Student: The target is the nascent polypeptide-associated complex protein, or possibly one domain of it: MMPGGMNPKKMKQMMNKLGMSMEPIEGVTRVTIEARDGTYIFEEAEVVGMTMQGVTTYQLTGTPRLQPVKILDSAPVEVEISEDDVQLVAMQANVSEEAARAALKETNGDIAEAIMKIGMQ

The starting design is a 91-residue minibinder: STEAERAARRQRNFRSVIRQARYAIERLNKILDEFGAGEFAPELLKVTNFFLNLVKNARAIAIKTGEEETVKKLEALIEGLEAVVEKIKSS

Predicted structure:
Amino acid sequence: MMPGGMNPKKMKQMMNKLGMSMEPIEGVTRVTIEARDGTYIFEEAEVVGMTMQGVTTYQLTGTPRLQPVKILDSAPVEVEISEDDVQLVAMQANVSEEAARAALKETNGDIAEAIMKIGMQ
Amino acid sequence: STEAERAARRQRNFRSVIRQARYAIERLNKILDEFGAGEFAPELLKVTNFFLNLVKNARAIAIKTGEEETVKKLEALIEGLEAVVEKIKSS
């Protein structure tokens, strides 16, 4: 009903000339926010960007689930590392006990993480 | 980061939101005063609502942190953006 009238493309061009650009991000499948208290995961999110005077601001709309930070409630001091754990890691990762002990120390006594860390060599 | 570092970040974010909203109100009013909204009211509303959400979210944070002067500034910006909405609807 508006032949020859300004369409959304022309409005976008006029807004751009005035220094404002609104850019929806199409096809967002997931947004992940890694924060001090954990990871917020948005499985369904809408993200819109606004650029004004060279600064871009994004608005995120959706409901996240919070994956909390894994807090090891082992003492804030050094974790006691048993020789059984050292032997297990050394055997599983095929390394010396010195390397196994170092890996266990770096992972605060977590056997699975120590093995995985060594395997990533 | 410390509480002091977090507070400084909040203040920088408040200033950025205030600056952006003031600029948006100025530019949107210039467009509306010069051209009117006409057939572009939906697009102008989308832009205006973007800034309304931005300012309202900042106001919620400022209320939670007890930043009374910031709340007053953000409320004035919300009023300015709502006036833009009414101008779009009436043109």
């Amino acid at each position: 009903m508006m032949p020859g009238g300004m369409n959304p493309k022309k409005m976008k061009q006029m807004m751009n000339k005035l220094g404002m650009s609104m850019e929806p991000i199409e096809g967002v499948t997931r947004v992940t926010i890694e924060a001090r208290d954990g990871t917020y995961i948005f499985e369904e999110a809408e993200v819109v960007g606004m650029t004004m005077q060279g600064v871009t601001t994004y608005q995120l709309t959706g409901t996240p689930r919070l994956q909390p930070v894994k807090i090891l409630d082992s003492a804030p001091v050094e974790v006691e590392i048993s020789e059984d754990d050292v032997q297990l890691v050394a055997m599983q990762a095929n390394v010396s006990e010195e390397a196994a002990r170092a890996a266990l120390k770096e992972t605060n006594g977590d056997i699975a993480e120590a093995i995985m860390k060594i395997g990533m060599q | 980061s410390t509480e002091a570092e977090r507070a400084a970040r909040r203040q920088r974010n408040f200033r950025s939101v205030i600056r952006q909203a003031r600029y948006a109100i100025e530019r949107l009013n210039k467009i509306l005063d010069e051209f009117g909204a006409g057939e572009f009211a939906p697009e102008l509303l989308k832009v205006t609502n973007f800034f309304l959400n931005l300012v309202k979210n900042a106001r919620a944070i400022a209320i939670k942190t007890g930043e009374e002067e910031t709340v007053k500034k953000l409320e004035a910006l919300i009023e300015g953006l709502e006036a833009v909405v009414e101008k779009i609807k009436s043109s």

Where do they meet?

Tutor: The binder's first two helices lie against a surface rich in methionine, whose side chain is flexible and nonpolar. The target offers a helical part, including Met11, Met14, Met15 and Leu18, and strands carrying Met22, Met50, Met52, Thr57 and Gln59. All structures and outcomes here are computed predictions, untested by experiment.

Student: Binder Phe40, in helix 2, rests against target Met6, Asn7 and Met11. What does Phe40Tyr do?

Tutor: Predicted binding is essentially unchanged, so the start remains the running best. Tyrosine keeps those neighbours, reaches target Pro8 and hydrogen-bonds to the backbone of Met6 and Asn7. These bonds may merely replace ones made with water.

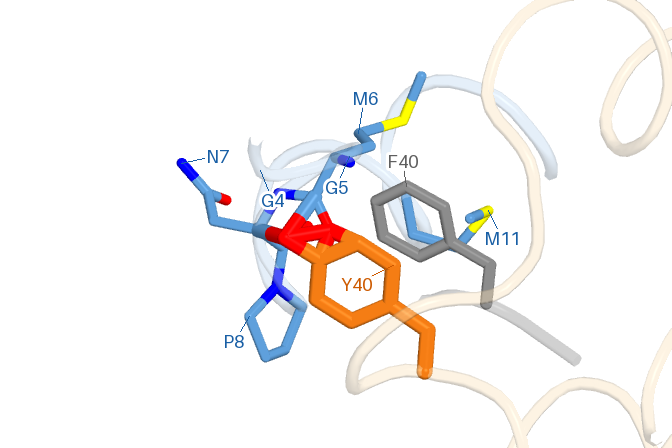
Phe40Tyr, with the old side chain gray, the new one orange, and target residues including Met6, Asn7 and Met11 blue. Here and below, any dashes link polar atoms that lie close in one sampled model; the description keeps to bonds found in a majority of the models.

Student: What about Leu28Ile + Glu39Lys + Phe50Trp? Leu28 in helix 1 and Glu39 in a loop only graze the target, while Phe50 in helix 2 covers target Met22, Val48, Met50, Thr57 and Gln59.

Tutor: Predicted binding stays about level, and none is kept. Ile28 and Lys39 remain peripheral. Tryptophan adds a hydrogen bond to the backbone of target Val48 but covers the same patch, which may be why little shifts.

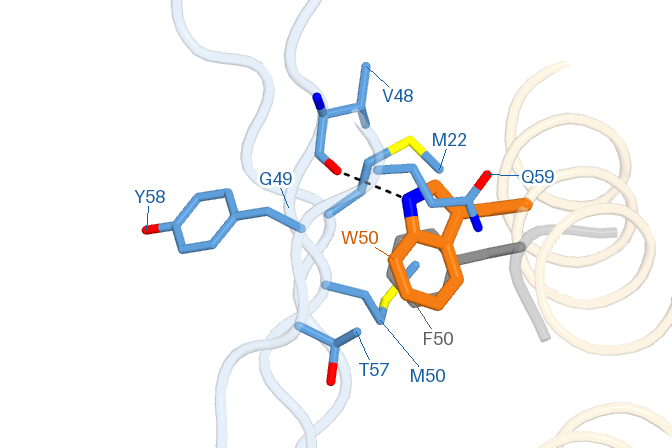
Phe50Trp beside target Met22, Val48, Met50, Thr57 and Gln59.

Student: Glu43 in binder helix 2 leans on target Met11. How does Glu43Leu fare?

Tutor: It brings a large predicted gain and becomes the running best. Leucine nestles among target Met11, Met14 and Met15. Burying a charge among methionines is costly, so a nonpolar side chain probably suits this spot much better. Elsewhere, binder Arg27 gains a hydrogen bond to the backbone of target Lys17.

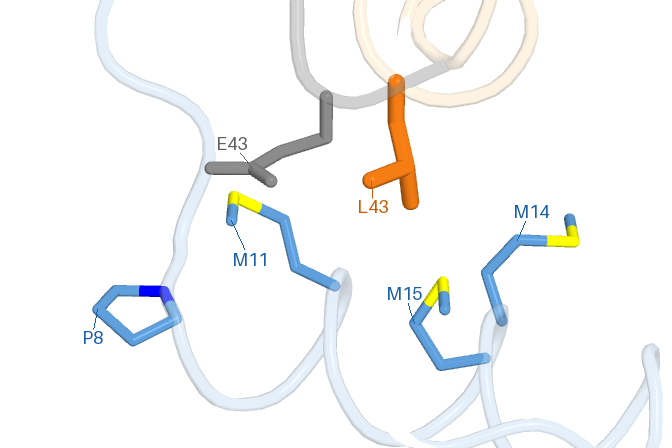
Glu43Leu with target Pro8, Met11, Met14 and Met15.

Student: And Pro42Ile, next door? That proline has no lasting contact with the target.

Tutor: There is no clear predicted gain or loss, and proline stays. Isoleucine finds no steady partner either, so its nonpolar surface presumably goes unused.

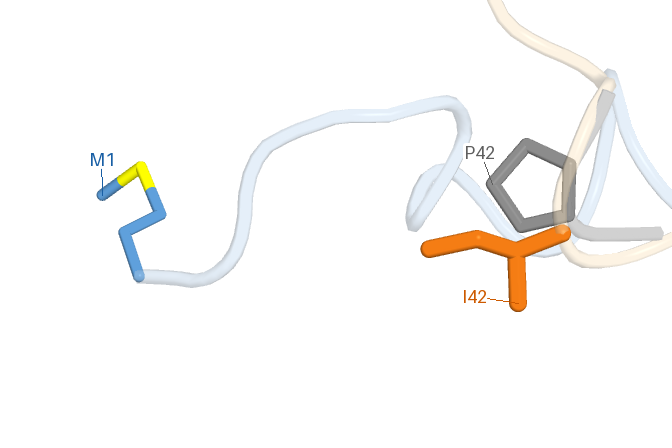
Pro42Ile shown with target Met1.

Student: Consider Gln20Val + Arg27Trp + Leu43Ile. In helix 1, Gln20 touches target Met52 and hydrogen-bonds to Thr57, while Arg27 meets target Leu18 and the Lys17 backbone. Leu43 has its three methionines.

Tutor: Predicted binding is sharply reduced, and the design is set aside. It has no reliable placement on the target, so new contacts cannot be described. Lost hydrogen bonds or poorly fitting shapes could contribute, but no single change can be blamed.

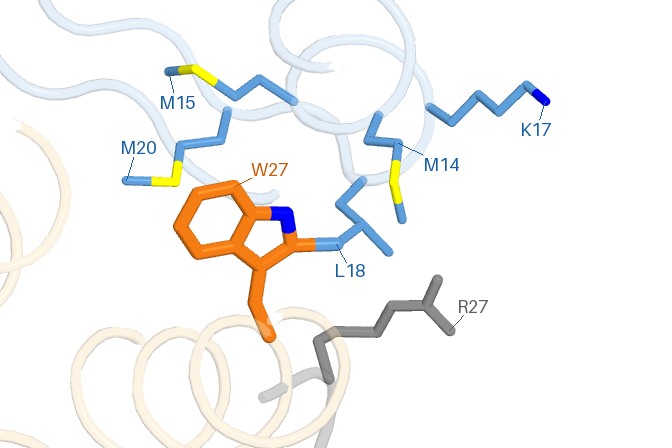
Arg27Trp with target Met14, Met15, Lys17, Leu18 and Met20.

Student: What happens with Val47Glu + Phe50Ile + Asn53Ser, all in helix 2? Val47 contacts target Met15, Met20 and Met50; Phe50 lies on target Met50, Thr57 and Gln59; Asn53 just brushes that glutamine.

Tutor: The predicted loss is large, so the running best stands. The binding arrangement is again too uncertain to read. A charge among methionines and the removal of an aromatic ring are both plausible causes.

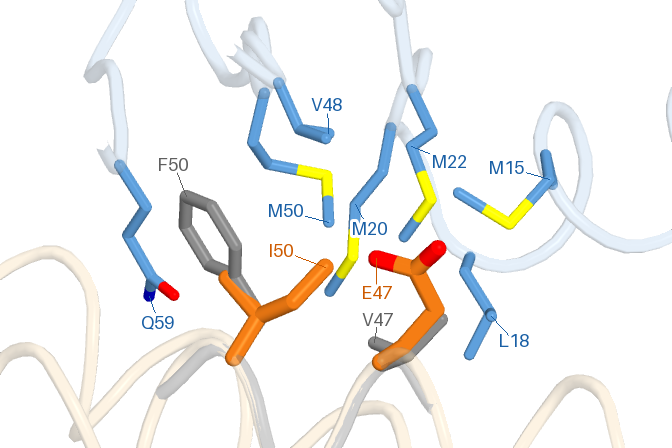
Phe50Ile and Val47Glu, overlaid on the earlier design's pose, near target Met15, Met20, Met50 and Gln59.

Student: In the running best, the binder's loop residue Glu39 forms a salt bridge with target Lys10. What of Glu39Trp?

Tutor: Predicted binding is greatly reduced, and glutamate stays. Tryptophan gives up the salt bridge and only skims target Met6. Lysine was tolerated here in a combination, but that parent lacked the bridge, so the cost may reflect the lost pairing, the ring's bulk, or both.

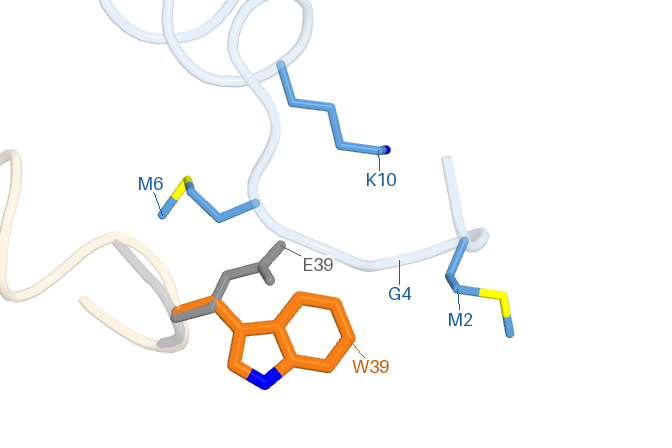
Glu39Trp near target Met2, Gly4, Met6 and Lys10.

Student: Binder Ile31, in helix 1, sits against target Met14, Lys17 and Leu18. How does Ile31Val compare?

Tutor: Predicted binding is improved, and Val31 joins Leu43 in the running best. Valine, one carbon smaller, still meets target Met14 and Leu18. It may fit more comfortably against the helix, though the contacts alone do not explain the gain.

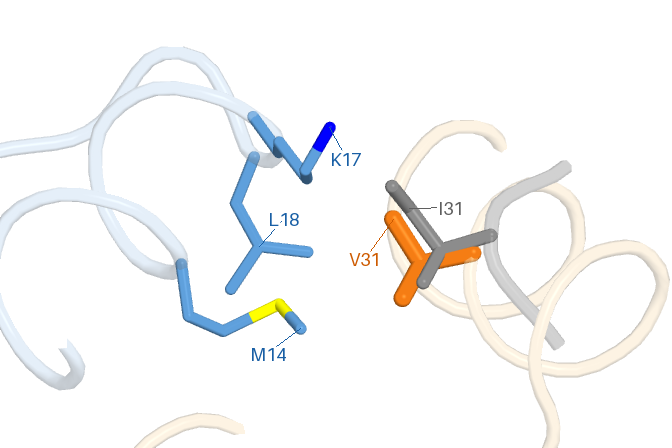
Ile31Val facing target Met14, Lys17 and Leu18.

Student: Take Gln20Leu + Phe35Glu + Phe50Trp. Gln20 still meets target Met52 and Thr57, Phe35 in helix 1 hardly reaches target Lys17, and Phe50 covers target Met50, Thr57 and Gln59.

Tutor: Together they leave predicted binding about the same and are not carried forward. Leu20 contacts target Met52 and Val55, Glu35 makes a salt bridge with target Lys17, and Trp50 spreads across the strands. Losses may offset this: binder Leu44 leaves target Leu18, and binder Leu54 leaves target Thr57.

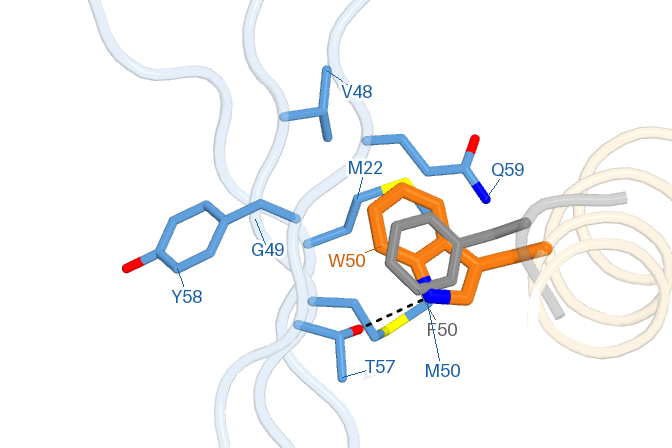
Phe50Trp with target residues including Val48, Gly49, Thr57 and Tyr58.

Student: And Phe50Trp alone, starting from those same phenylalanine contacts?

Tutor: Predicted binding is effectively unchanged, so phenylalanine remains. Tryptophan adds target Met22, while binder Leu54 loses touch with target Thr57. Either ring seems to serve in this setting.

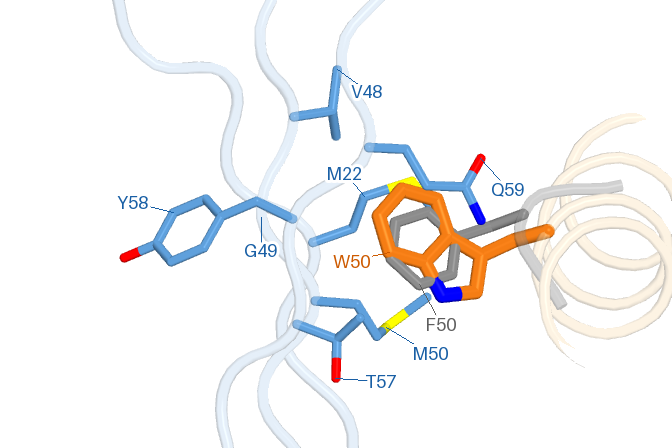
Phe50Trp against target Met22, Met50, Thr57 and Gln59.

Student: What about Ser16Thr + Tyr23Val + Phe50Trp? In helix 1, Ser16 has no steady partner and Tyr23 rests on target Met52 and Gln53. Phe50 sits as before.

Tutor: This is a predicted gain, and all three enter the running best. Thr16 brushes target Val55, Val23 keeps tyrosine's partners, and Trp50 covers target Met22, Val48, Gly49, Met50, Tyr58 and Gln59. Binder Gln20 now hydrogen-bonds to the backbone of target Met52 instead of Thr57. Since tryptophan alone made little difference, one or both helix 1 changes likely contribute, perhaps by letting the binder settle differently.

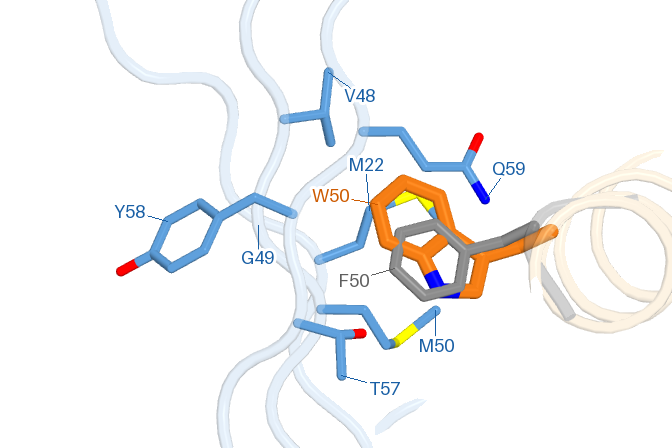
Phe50Trp among target Met22, Val48, Gly49, Met50, Tyr58 and Gln59.

Student: Besides that hydrogen bond, binder Gln20 lies against target Met52 and Val55. What does Gln20Gly do?

Tutor: Predicted binding is reduced, so glutamine is retained. Glycine scarcely reaches target Met52. Losing the side chain's contacts probably matters, and glycine may also loosen the helix.

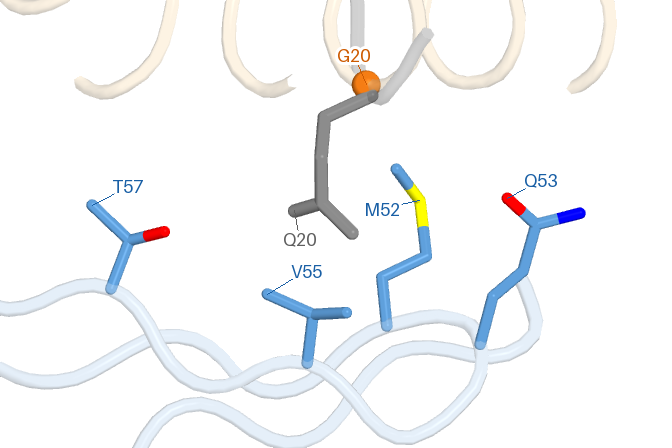
Gln20Gly near target Met52, Gln53, Val55 and Thr57.

Student: Ala24 in binder helix 1 makes only faint contact with target Met20 and Met52. And Ala24Glu?

Tutor: A large predicted loss follows, and alanine stays. Glutamate presses on target Leu18 and Met20, while binder Val23, Arg27 and Val31 each lose some contact. It probably forces both bulk and charge into a tight nonpolar space.

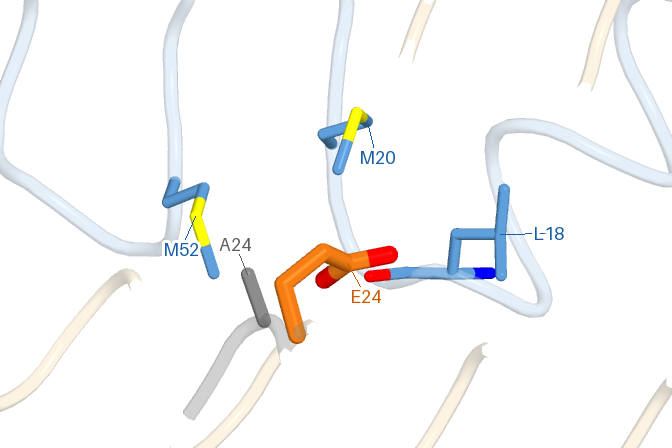
Ala24Glu beside target Leu18, Met20 and Met52.

Student: How about Phe51Asp? That helix 2 ring lies among target Met20, Met50 and Met52.

Tutor: Predicted binding is strongly reduced, and the change is dropped. Aspartate only grazes target Met20, and binder Arg27, Val31 and Trp50 lose contacts too. A short, charged group is likely a poor substitute for a ring that methionines can wrap around.

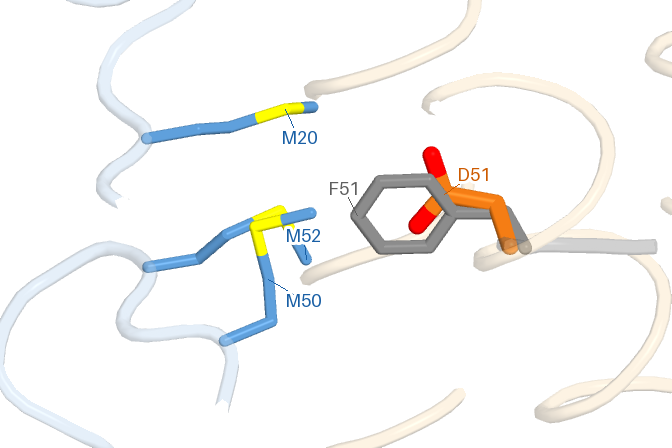
Phe51Asp among target Met20, Met50 and Met52.

Student: Binder Arg19, in helix 1, lightly touches target Gln53. What comes of Arg19Lys?

Tutor: Predicted binding holds roughly steady, as does the running best. Lysine keeps the charge and the same glancing contact, as might be expected of a conservative swap at the edge.

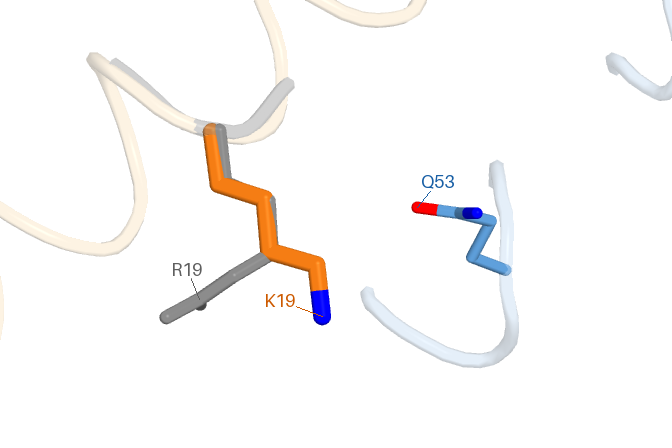
Arg19Lys next to target Gln53.

Student: Binder Trp50 spans the target's strands, including Met22, Met50 and Gln59. How does Trp50Ile fare?

Tutor: It gives a large predicted loss, so tryptophan remains. Isoleucine makes only marginal contact with those three, and the backbone hydrogen bond to target Gln59 disappears. Being nonpolar seems insufficient here; the patch appears to need a broad ring.

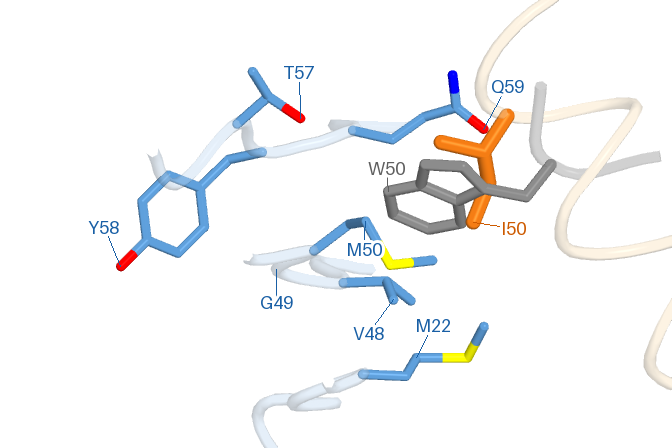
Trp50Ile with target residues including Met22, Met50 and Gln59.

Student: What about Val31Glu + Leu43Tyr + Trp50Ser? Val31 meets target Met14, Lys17 and Leu18, Leu43 meets target Met11, Met14 and Met15, and Trp50 covers the strands.

Tutor: Predicted binding is much reduced, and none is adopted. Glu31 forms a salt bridge with target Lys17 but loses its nonpolar partners. Tyr43 trades target Met15 for Met6, and Ser50 keeps only the backbone hydrogen bond to target Gln59. The new bridge probably cannot repay so much lost packing, though each change's share is unknown.

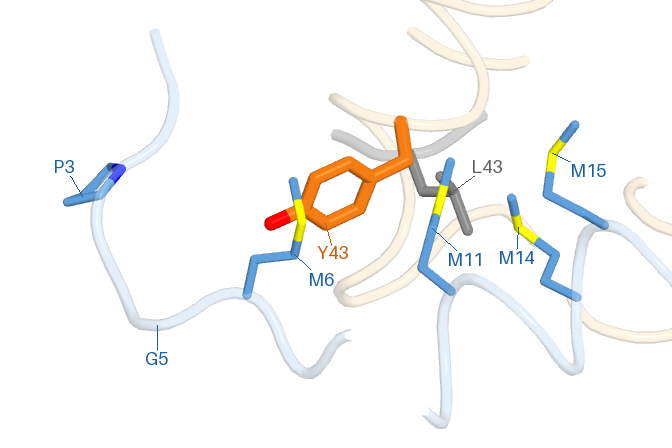
Leu43Tyr near target Met6, Met11, Met14 and Met15.

Student: And Arg6Pro + Glu39Ser + Leu43Ala? Arg6 in helix 1 lies against the similarly charged target Arg36, Glu39 pairs with target Lys10, and Leu43 sits among its methionines.

Tutor: The result is a large predicted loss, leaving the running best in place. Pro6 has no steady contact, Ser39 loses the salt bridge, and Ala43 touches target Met6 and Met11 but misses Met14 and Met15. Any relief from charge repulsion is apparently outweighed, and proline might also disturb the helix. These effects cannot be separated.

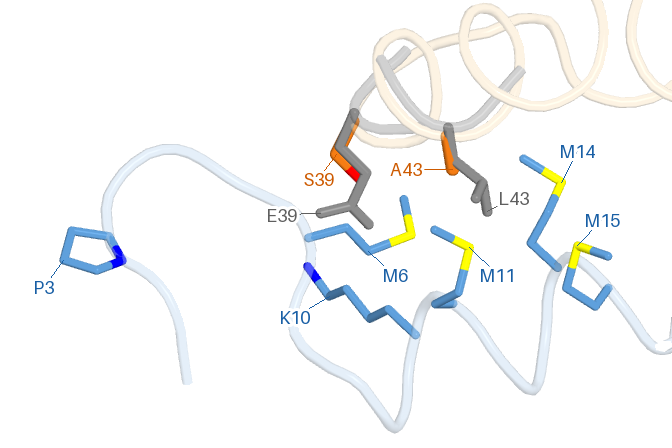
Leu43Ala and Glu39Ser with target Met6, Lys10, Met11, Met14 and Met15.

Student: Which design is best overall?

Tutor: The one carrying Ser16Thr + Tyr23Val + Ile31Val + Glu43Leu + Phe50Trp, a large predicted gain over the start. Its sequence is: STEAERAARRQRNFRTVIRQARVAIERLNKVLDEFGAGEFAPLLLKVTNWFLNLVKNARAIAIKTGEEETVKKLEALIEGLEAVVEKIKSS

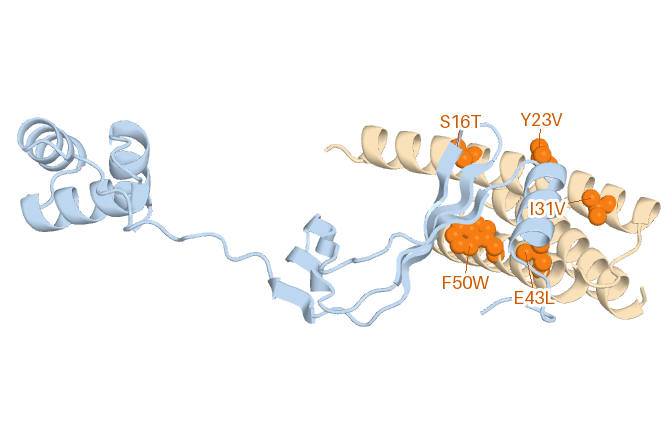
The whole final complex, with the target pale blue, the binder pale orange, and side chains differing from the start as orange spheres.

Student: So what does this target want from a binder?

Tutor: The predictions favor nonpolar side chains sized to fit its methionines. Against the target's helical part, that means leucine at binder position 43, the clearest single improvement, and valine over isoleucine at 31, with binder Phe40 and Val47 alongside. Across the strands, they favor an aromatic ring at binder position 50, either phenylalanine or tryptophan, and phenylalanine at 51. Binder position 24 appears to need something small and uncharged.

Polar contacts frame that core. Binder Gln20 and Arg27 hydrogen-bond to the target's backbone, and binder Glu39 pairs with target Lys10. The swaps at peripheral binder positions 19 and 42 make little difference, and an extra hydrogen bond or salt bridge does not guarantee a predicted gain.

On the binder, the predictions argue against acidic side chains facing the nonpolar surface, especially at 24, 43 and 51, and against glycine at 20, tryptophan at 39, or giving up the ring at 50.